A phenylalanine sits on a helix of this target with lysines close by, offering a binder both a greasy ring to cover and positive charges to pair with. The target is FAD synthase from *Methanosphaera stadtmanae*, and the binder is an 88-residue miniprotein. Every structure and outcome here is computed, not measured, so read each binding effect as a prediction.

Target sequence: MASGTFDIIHPGHGFYLSESKKLGGDNAILMVVVATDKTVKNHKRVPIVGEKQRCEMVSMLKGVDEAYVGDEKDPFKIVKEKKPDIITIGPDQNFNPDSLHKSLLKKGLDIKVVKINDYKKFELDSSCKIIRKIKQTDFDMDYLENCQ

Starting binder: NPSELSEEEEEELSDKLDYLEFLLDQIENIMEEMKASGSASPSQIRQLKGLIRSYLDVYEDVVDKVKDPEKKAELKRDAERFRKILNQ

Predicted starting complex, target first:
């Protein structure tokens, strides 16, 4: 089970999900939990893409078997329901894997928690970098007014 | 009415209280890292404030459902402390 925001999709998302699936072996089922709009607002910023559309896009990514919108008040709910063998933490997620594993054990869930520290660098390898470049780009307003 | 929760509502309350404990542990870990290093990075401050916002959202959802007065008072003290941190 992987998790993240997945606001504006970029190749770093693809690499994280690919590495997550590899940990499950040849017959792995990759489930992805997409952060709610509320969770993103609390920890980052207002998301560009709403949680339902972010979840729909993630469900279409290569290697993703199932995608779900999380729960900002009870993130353990989906873990209790799906009982994954492995939870992966992305390189941008700054919480202790051992703390999460310990909390899950207290709930009777013996789940491996693995941090994916490896990543591929790209010019635009975060949603924040993409948004920054858009804001700094002088667009032709005639072009943008015709996005209908 | 604070009087009675169903068994399902009691289980949901218990799960949300476990999540508050997890968030509290994460908040305390970041605060200890800042104390040990003698400094706070913008990334650490952002992470701390995000965890606190999540803590307070769950706290406000559950505090009136908590029956044990000592547990309720503990939650209120932690929430008050965390609100002060957000206002810095």
């Amino acid at each position: 089970m992987a998790s993240g925001t997945f606001d504006i999709i970029h190749p770093g998302h693809g690499f994280y999900l690919s590495e997550s699936k590899k940990l499950g072996g040849d017959n792995a089922i990759l489930m992805v939990v997409v952060a709610t709009d509320k969770t993103v607002k609390n920890h980052k910023r207002v998301p560009i893409v709403g949680e339902k559309q972010r979840c729909e896009m993630v469900s279409m990514l290569k290697g993703v078997d199932e995608a779900y919108v999380g729960d900002e008040k009870d993130p353990f709910k989906i873990v209790k329901e799906k009982k994954p063998d492995i939870i992966t933490i992305g390189p941008d997620q700054n919480f202790n894997p051992d703390s999460l594993h310990k909390s899950l054990l207290k709930k009777g869930l013996d789940i491996k928690v693995v941090k994916i520290n490896d990543y591929k660098k790209f010019e635009l390898d975060s949603s924040c970098k993409i948004i920054r470049k858009i804001k700094q780009t002088d667009f032709d307003m005639d072009y943008l007014e015709n996005c209908q | 009415n604070p009087s009675e929760l169903s068994e399902e509502e009691e289980e949901e309350l218990s799960d949300k209280l476990d999540y508050l404990e997890f968030l509290l542990d994460q908040i305390e870990n970041i605060m200890e890292e800042m104390k040990a290093s003698g400094s706070a990075s913008p990334s650490q401050i952002r992470q701390l404030k995000g965890l606190i916002r999540s803590y307070l959202d769950v706290y406000e959802d559950v505090v009136d459902k908590v029956k044990d007065p000592e547990k309720k008072a503990e939650l209120k003290r932690d929430a008050e402390r965390f609100r002060k941190i957000l206002n810095q």

The phenylalanine is the target's Phe76. In the starting model, binder helix 1 covers it with Tyr19, sets Phe22 against Phe95, Ser99 and Leu100, and pairs acids with Lys80 and Lys107. Helix 2 lies along the target's Asn42, His43 and Asn94, with Asp57 and Asp61 pairing with Lys38 and Lys73. Each mutant below changes four binder residues of the running best at once.

## Mutant 1: polar groups on helix 1

What happens when helix 1 takes E11I, Y19K, F22Q and N29H? Predicted binding is sharply reduced, and the starting design stays the running best. Tyr19 had packed on the target's Lys73, Pro75 and Phe76, Phe22 on Phe95, Ser99 and Leu100, and Glu11 had paired with Lys80. The model can't place the mutant reliably, so its new contacts are unknown. Swapping two aromatic rings for polar chains probably suits this greasy patch poorly.

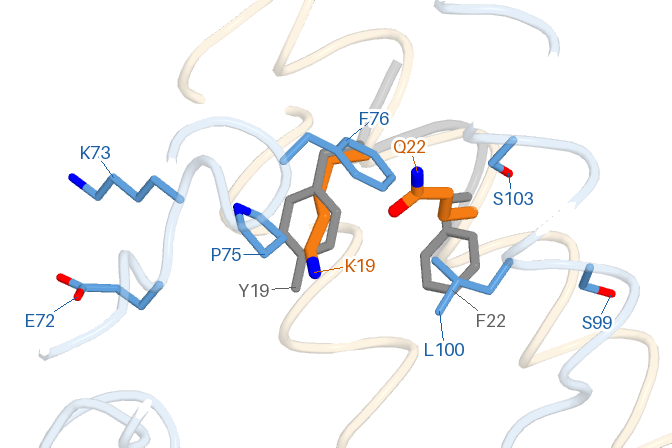
F22Q and Y19K on the earlier design's pose, near target Phe76, Ser99 and Leu100; old side chains are gray, new ones orange and target residues blue. Only one of the repeated predictions is pictured each time, with dashes for its possible hydrogen bonds; some don't hold up in repeat predictions, and the text doesn't count them.

## Mutant 2: both helices

Can the site accept Y19H and F22M on helix 1 with S43Y and D57E on helix 2? It scores far inferior to the running best, which is kept. Asp57 had paired with the target's Lys38 and hydrogen-bonded to Asn42, while Ser43 touched nothing steadily. With no dependable pose, the contacts don't show which edit matters.

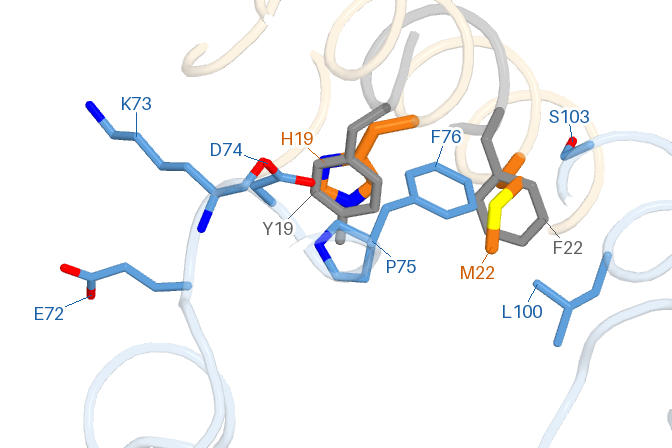
Y19H and F22M beside target Pro75, Phe76 and Leu100.

## Mutant 3: charges reshuffled

Do K16M, D18E, R46D and Q47D help? The modelled interaction gets much weaker, and the edits are dropped. Met16 still packs on the target's Lys73 but loses Asp74, perhaps because it has no positive charge to offer that acid. Glu18 keeps the salt bridge with Lys107. Asp47 loses the side-chain hydrogen bond that Gln47 made to Asn94's backbone, and Asp46, like Arg46, only skirts His43. The unedited Gly50 also loses its backbone hydrogen bond to His43.

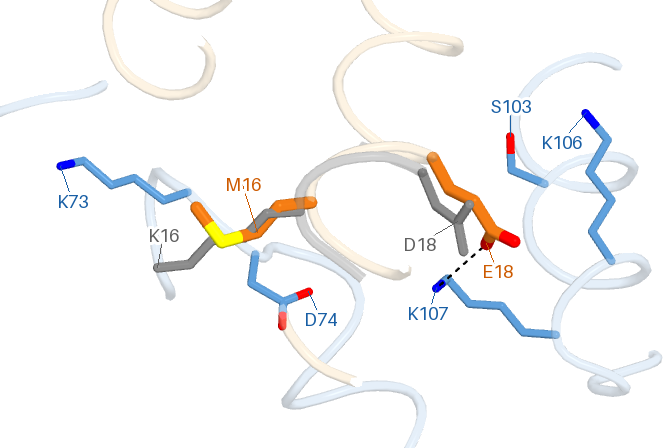
D18E and K16M near target Lys73, Asp74 and Lys107.

## Mutant 4: the core side chains

What do E12D, S14E, F22L and L51F do together? Predicted binding is improved, and all four carry forward as the new running best. Leu22 keeps Phe22's contacts and adds the target's Phe76 and Ser103. Phe51 keeps His43 and adds Phe95, possibly because its larger aromatic ring covers more surface. Asp15 now packs on Phe76 too. Asp12 sits near the like-charged Asp74, and residue 14 touches nothing, so neither explains the gain.

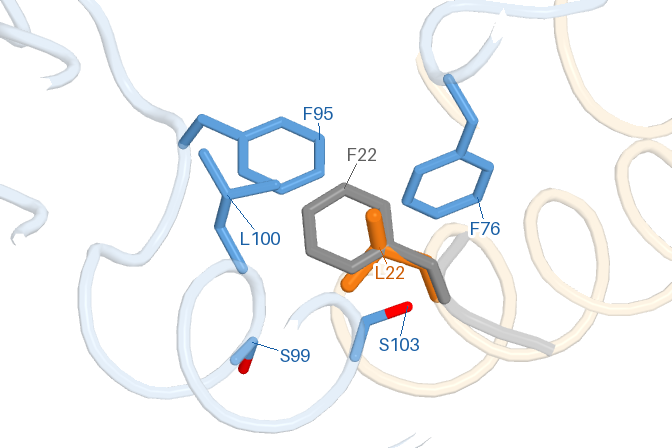
F22L against target Phe76, Phe95, Leu100 and Ser103.

## Mutant 5: helix 2 resized

How does the new design take K16M, G50K, R53G and V58I? Badly: predicted binding falls a long way, and nothing is kept. Arg53 had packed on the target's Asn42 and hydrogen-bonded to its backbone; Gly53, with no side chain to reach out, does neither. Lys50 loses the backbone hydrogen bond to His43, and Met16 again loses Asp74. Ile58 still packs on Lys73, as Val58 did.

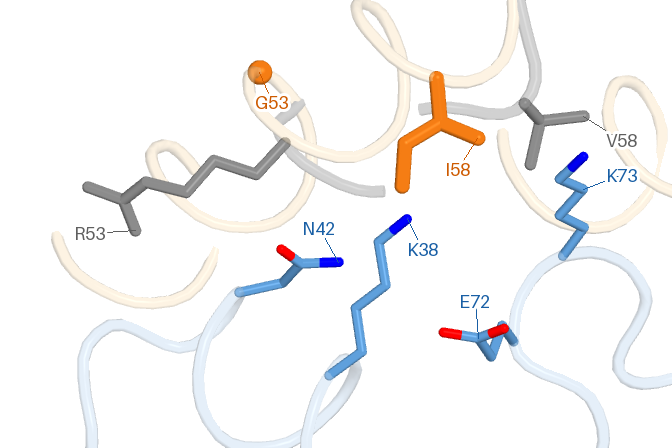
V58I and R53G near target Asn42 and Lys73.

## Mutant 6: charge traded for neutral chains

Would K16Q, D18L, R46L and F51Q serve better? By the score they are far inferior, so the running best stands. Asp18 had paired with the target's Lys107 and packed on Phe76, and Phe51 had covered His43 and Phe95. The mutant's pose is unreliable. Gln51 likely gives up the aromatic cover, though its share of the loss can't be separated.

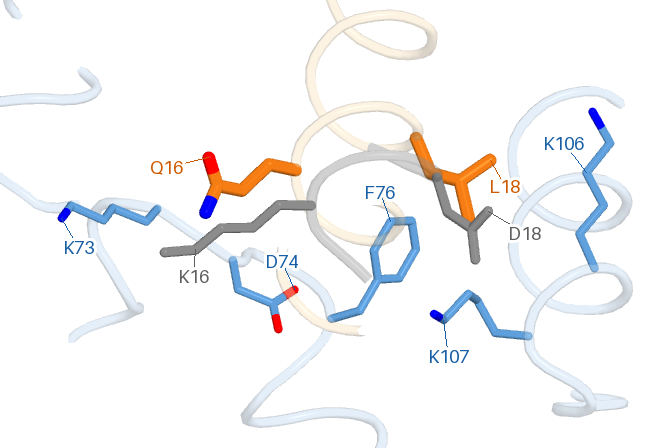
D18L and K16Q near target Lys73, Phe76 and Lys107.

## Mutant 7: Leu22 and Phe51

What follows from L22N, R46Y, F51V and R53K? The modelled interaction weakens greatly, and the edits are discarded. Leu22 had packed on five target residues, from Phe76 to Ser103, and a polar Asn is probably a poor match for that greasy pocket. Val51 is also smaller than Phe51. No trustworthy pose shows what replaces the old contacts.

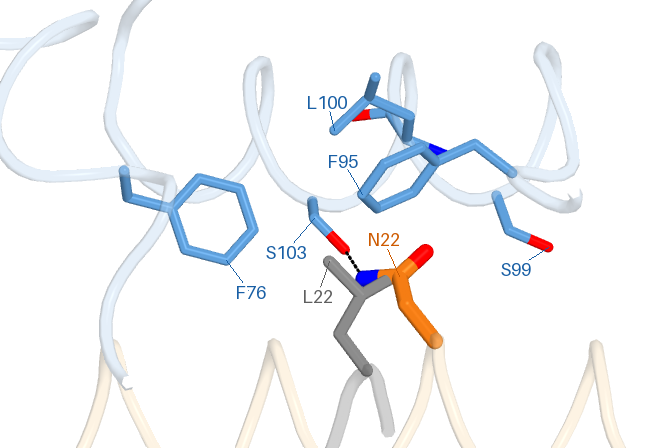
L22N near target Phe76, Phe95 and Leu100.

## Mutant 8: the hydrogen-bonding edge

Can the edge manage with E11G, G50N, R53K and S54A? Predicted binding is heavily reduced, and the running best is unchanged. Gly11 loses the salt bridge with the target's Lys80. Asn50 packs on His43 but lacks Gly50's backbone hydrogen bond, and Lys53 merely grazes Asn42 and His43. Ala54 has no hydroxyl, which likely accounts for its lost hydrogen bond to His43. Phe51 shifts from His43 to Asn94.

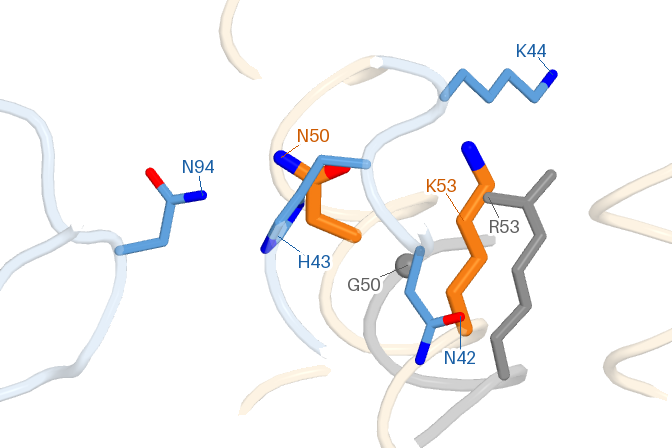
G50N and R53K near target Asn42, His43 and Asn94.

## Mutant 9: trimming helix 1

Is there room to trim with D15G, L22V and Q26E, plus V58I on helix 2? The mutant scores far worse, and none of it is retained. Gly15 loses the salt bridges with the target's Lys80 and Lys107. Val22 keeps only Phe76, plausibly because it is shorter than Leu. Glu26 loses both its packing on Phe95 and the side-chain hydrogen bond to Asn96's backbone. Ile58 holds on to Lys73.

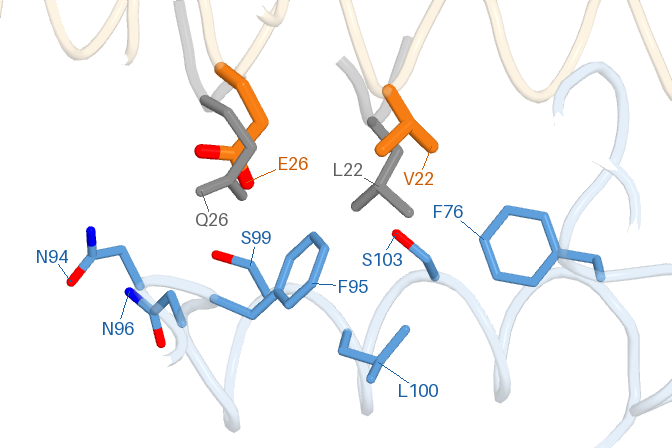
L22V and Q26E near target Phe76, Phe95, Asn96 and Leu100.

## Mutant 10: small, conservative swaps

Do N1G, Y19F, D25E and Q47D change much? Yes: the design is superior by the score, and all four edits join the running best. Phe19 keeps the packing on the target's Lys73 and Pro75, which suggests the tyrosine hydroxyl wasn't essential. Glu25 keeps the hydrogen bond to Ser99. Asp47 still packs on Asn94 and now hydrogen-bonds to it, and Phe51 reaches Asn94 as well. Residue 1 touches nothing. Q47D also appeared in mutant 3, so its value seems to depend on its surroundings.

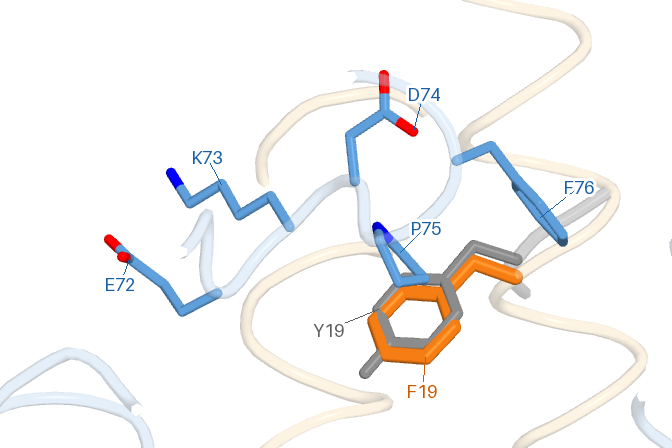
Y19F over target Lys73, Pro75 and Phe76.

## Mutant 11: a lysine at 22

How do E11L, L22K, E25F and D57E fare? Predicted binding drops steeply, and the edits go no further. Lys22 puts a charge where Leu22 had packed on the target's Phe76, Phe95 and Leu100, a likely mismatch. Leu11 can't form Glu11's salt bridge with Lys80, nor can Phe25 hydrogen-bond through its side chain to Ser99. The pose itself is uncertain.

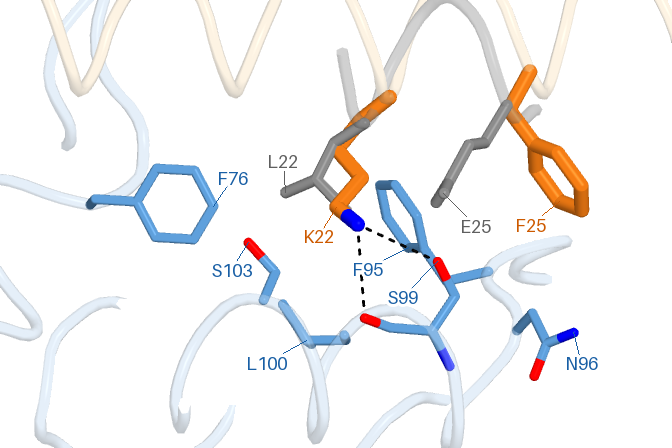
L22K and E25F near target Phe76, Phe95, Ser99 and Leu100.

## Mutant 12: four contact residues

Could D15H, K16E, L22Q and R53I find new partners? The score says no, by a wide margin, and the running best holds. Glu16 replaces a lysine that had packed on the target's Lys73 and Asp74, so it probably meets repulsion from Asp74. No confident model shows the new arrangement.

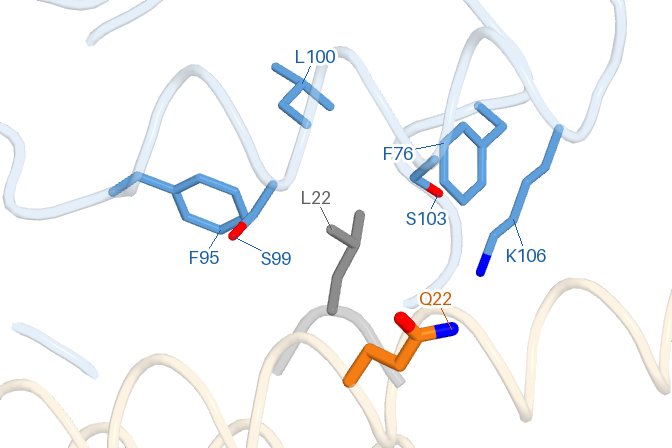
L22Q on the earlier design's pose, near target Phe76, Phe95 and Leu100.

## Mutant 13: more bulk

Does bulk pay, with D18L, D47N, G50L and R53W? The modelled interaction becomes far weaker, and the edits are rejected. Leu18 packs on the target's Phe76, Ser103, Lys106 and Lys107, but being uncharged it loses the salt bridge with Lys107. Trp53 packs on Asn42 and His43 without Arg53's hydrogen bond. Leu50 loses the backbone bond to His43, and Asn47 keeps only its packing on Asn94. More packing at 18 and 53 evidently doesn't rescue the set.

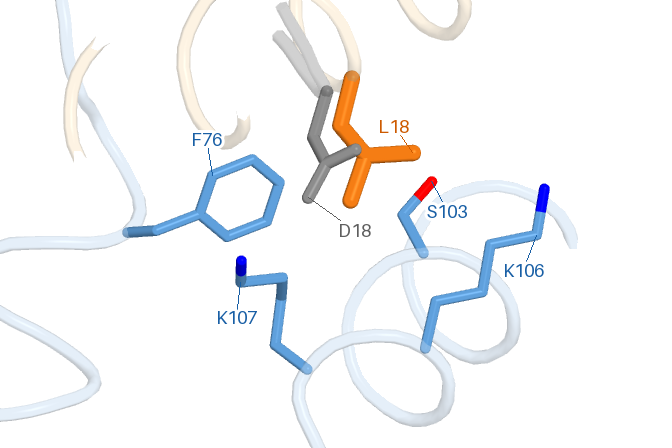
D18L near target Phe76, Ser103 and Lys107.

## Mutant 14: tyrosines at 15 and 58

What do D15Y, G50S, S54T and V58Y bring? Predicted binding is much reduced, and the running best remains. Asp15 had paired with the target's Lys80 and Lys107, and Tyr15 has no negative charge to replace it, a probable cost. Val58 had packed on Lys73. The new pose is too unsure to read.

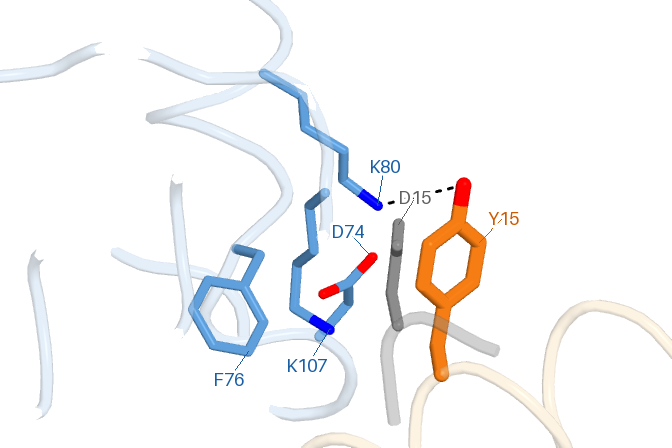
D15Y near target Asp74, Phe76, Lys80 and Lys107.

## Mutant 15: Asp18 and Phe19

Will D18W, F19K, D47M and R53L work together? They are far inferior by the score and are set aside. Lys19 replaces a ring that had packed on the target's Lys73 and Pro75, and a second positive charge beside Lys73 is likely unwelcome. The other three edits remove side chains that had paired or hydrogen-bonded, but the unreliable pose leaves their shares unknown.

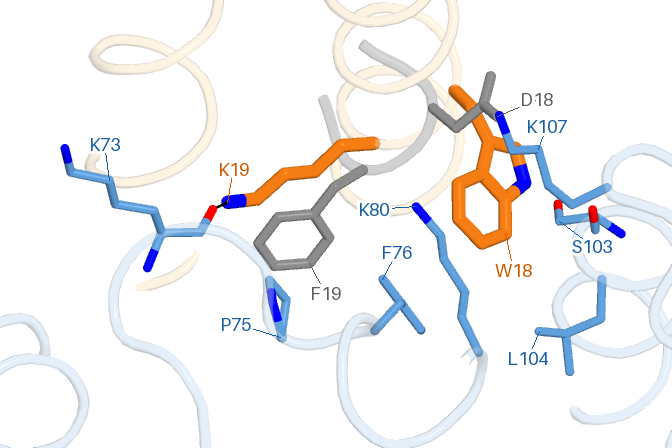
F19K and D18W near target Lys73, Pro75, Phe76 and Lys107.

## Mutant 16: smaller side chains

Can the interface spare L22V, I30N, D47I and V58A? Apparently not: predicted binding is strongly reduced, with no edit carried forward. Val22 and Ala58 are smaller than the residues that had covered the target's Phe76 cluster and Lys73, which may leave gaps. Ile30 had only brushed Asn94. The model gives no dependable view of the result.

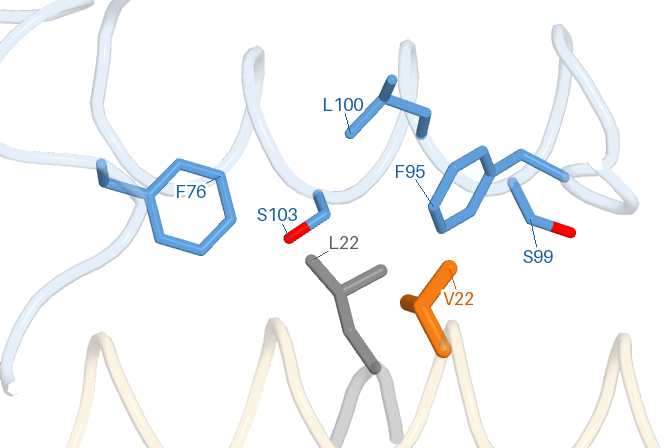
L22V near target Phe76, Phe95 and Leu100.

## Mutant 17: methionine at 15

Are D15M, Q26N, K49M and V58E tolerated? The predicted interaction is far weaker, and the running best survives. Met15 can't make Asp15's salt bridges with the target's Lys80 and Lys107, a likely part of the loss. Gln26 had held Asn96's backbone and packed on Phe95; Lys49 had scarcely met Asn42. The pose is again unclear.

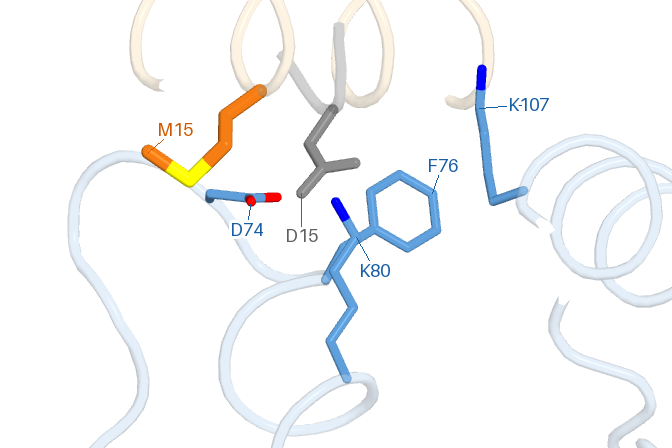
D15M near target Asp74, Phe76, Lys80 and Lys107.

## Mutant 18: a longer acid at 15

Does keeping the charge help, with D15E, Q26L, N29T and I30Q? Predicted binding is still greatly reduced, and the edits are dropped. Glu15 retains the negative charge, so charge loss there can't be the reason. Leu26 can't replace Gln26's side-chain hydrogen bond to the target's Asn96, which may contribute. Without a reliable pose, the contacts settle nothing further.

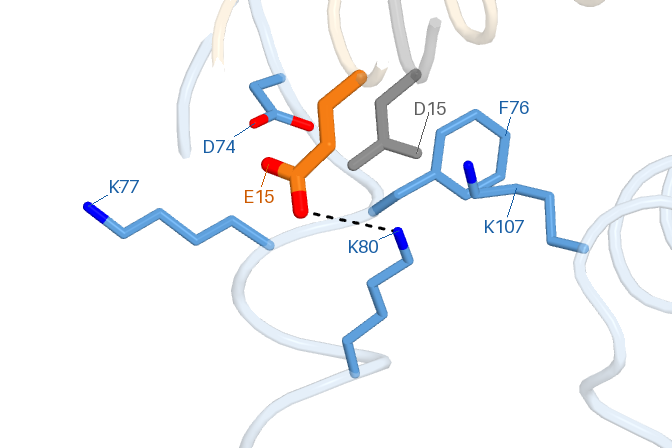
D15E near target Asp74, Phe76, Lys80 and Lys107.

## What this target wants

The overall best is the design from mutant 10, predicted to bind far better than the start. It carries N1G, E12D, S14E, Y19F, F22L, D25E, Q47D and L51F.

Final binder: GPSELSEEEEEDLEDKLDFLELLLEQIENIMEEMKASGSASPSQIRDLKGFIRSYLDVYEDVVDKVKDPEKKAELKRDAERFRKILNQ

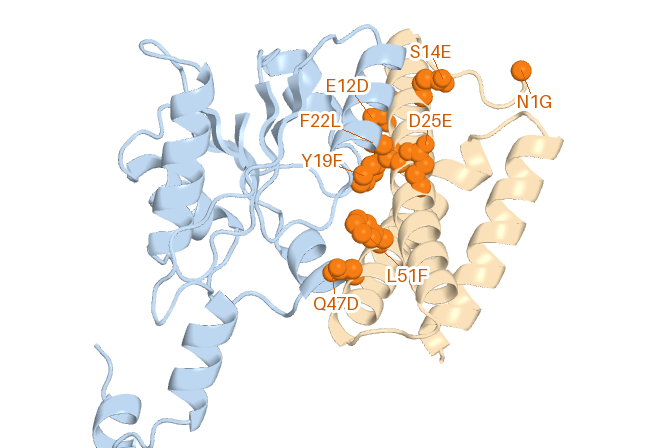
The whole final complex, with the target pale blue, the binder pale orange and the side chains that differ from the start as orange spheres.

The predictions favor a greasy centre ringed by charge and hydrogen bonds. On the binder, Leu22 fits the patch around the target's Phe76, Phe95 and Leu100; polar, charged and shorter replacements all came in weaker mutants. Aromatic rings look best at 19, over Lys73 and Pro75, and at 51, by His43, Asn94 and Phe95.

Around that centre, keep acids at 11, 15 and 18 for Lys80 and Lys107, with aspartate the safer choice at 15 and 18, and Asp57 for Lys38. Lys16 suits Asp74. Keep Gly50, Arg53 and Ser54 for His43 and Asn42, and Gln26 for Asn96. Val58 covers Lys73; even isoleucine, which kept that contact, appeared only in weaker mutants. Asp47 is favored in the final setting, though not in every one.

Avoid lysine at 19 or 22, and avoid trading the paired acids for neutral bulk. Since the edits always came in fours, these are leanings for each position, not isolated effects.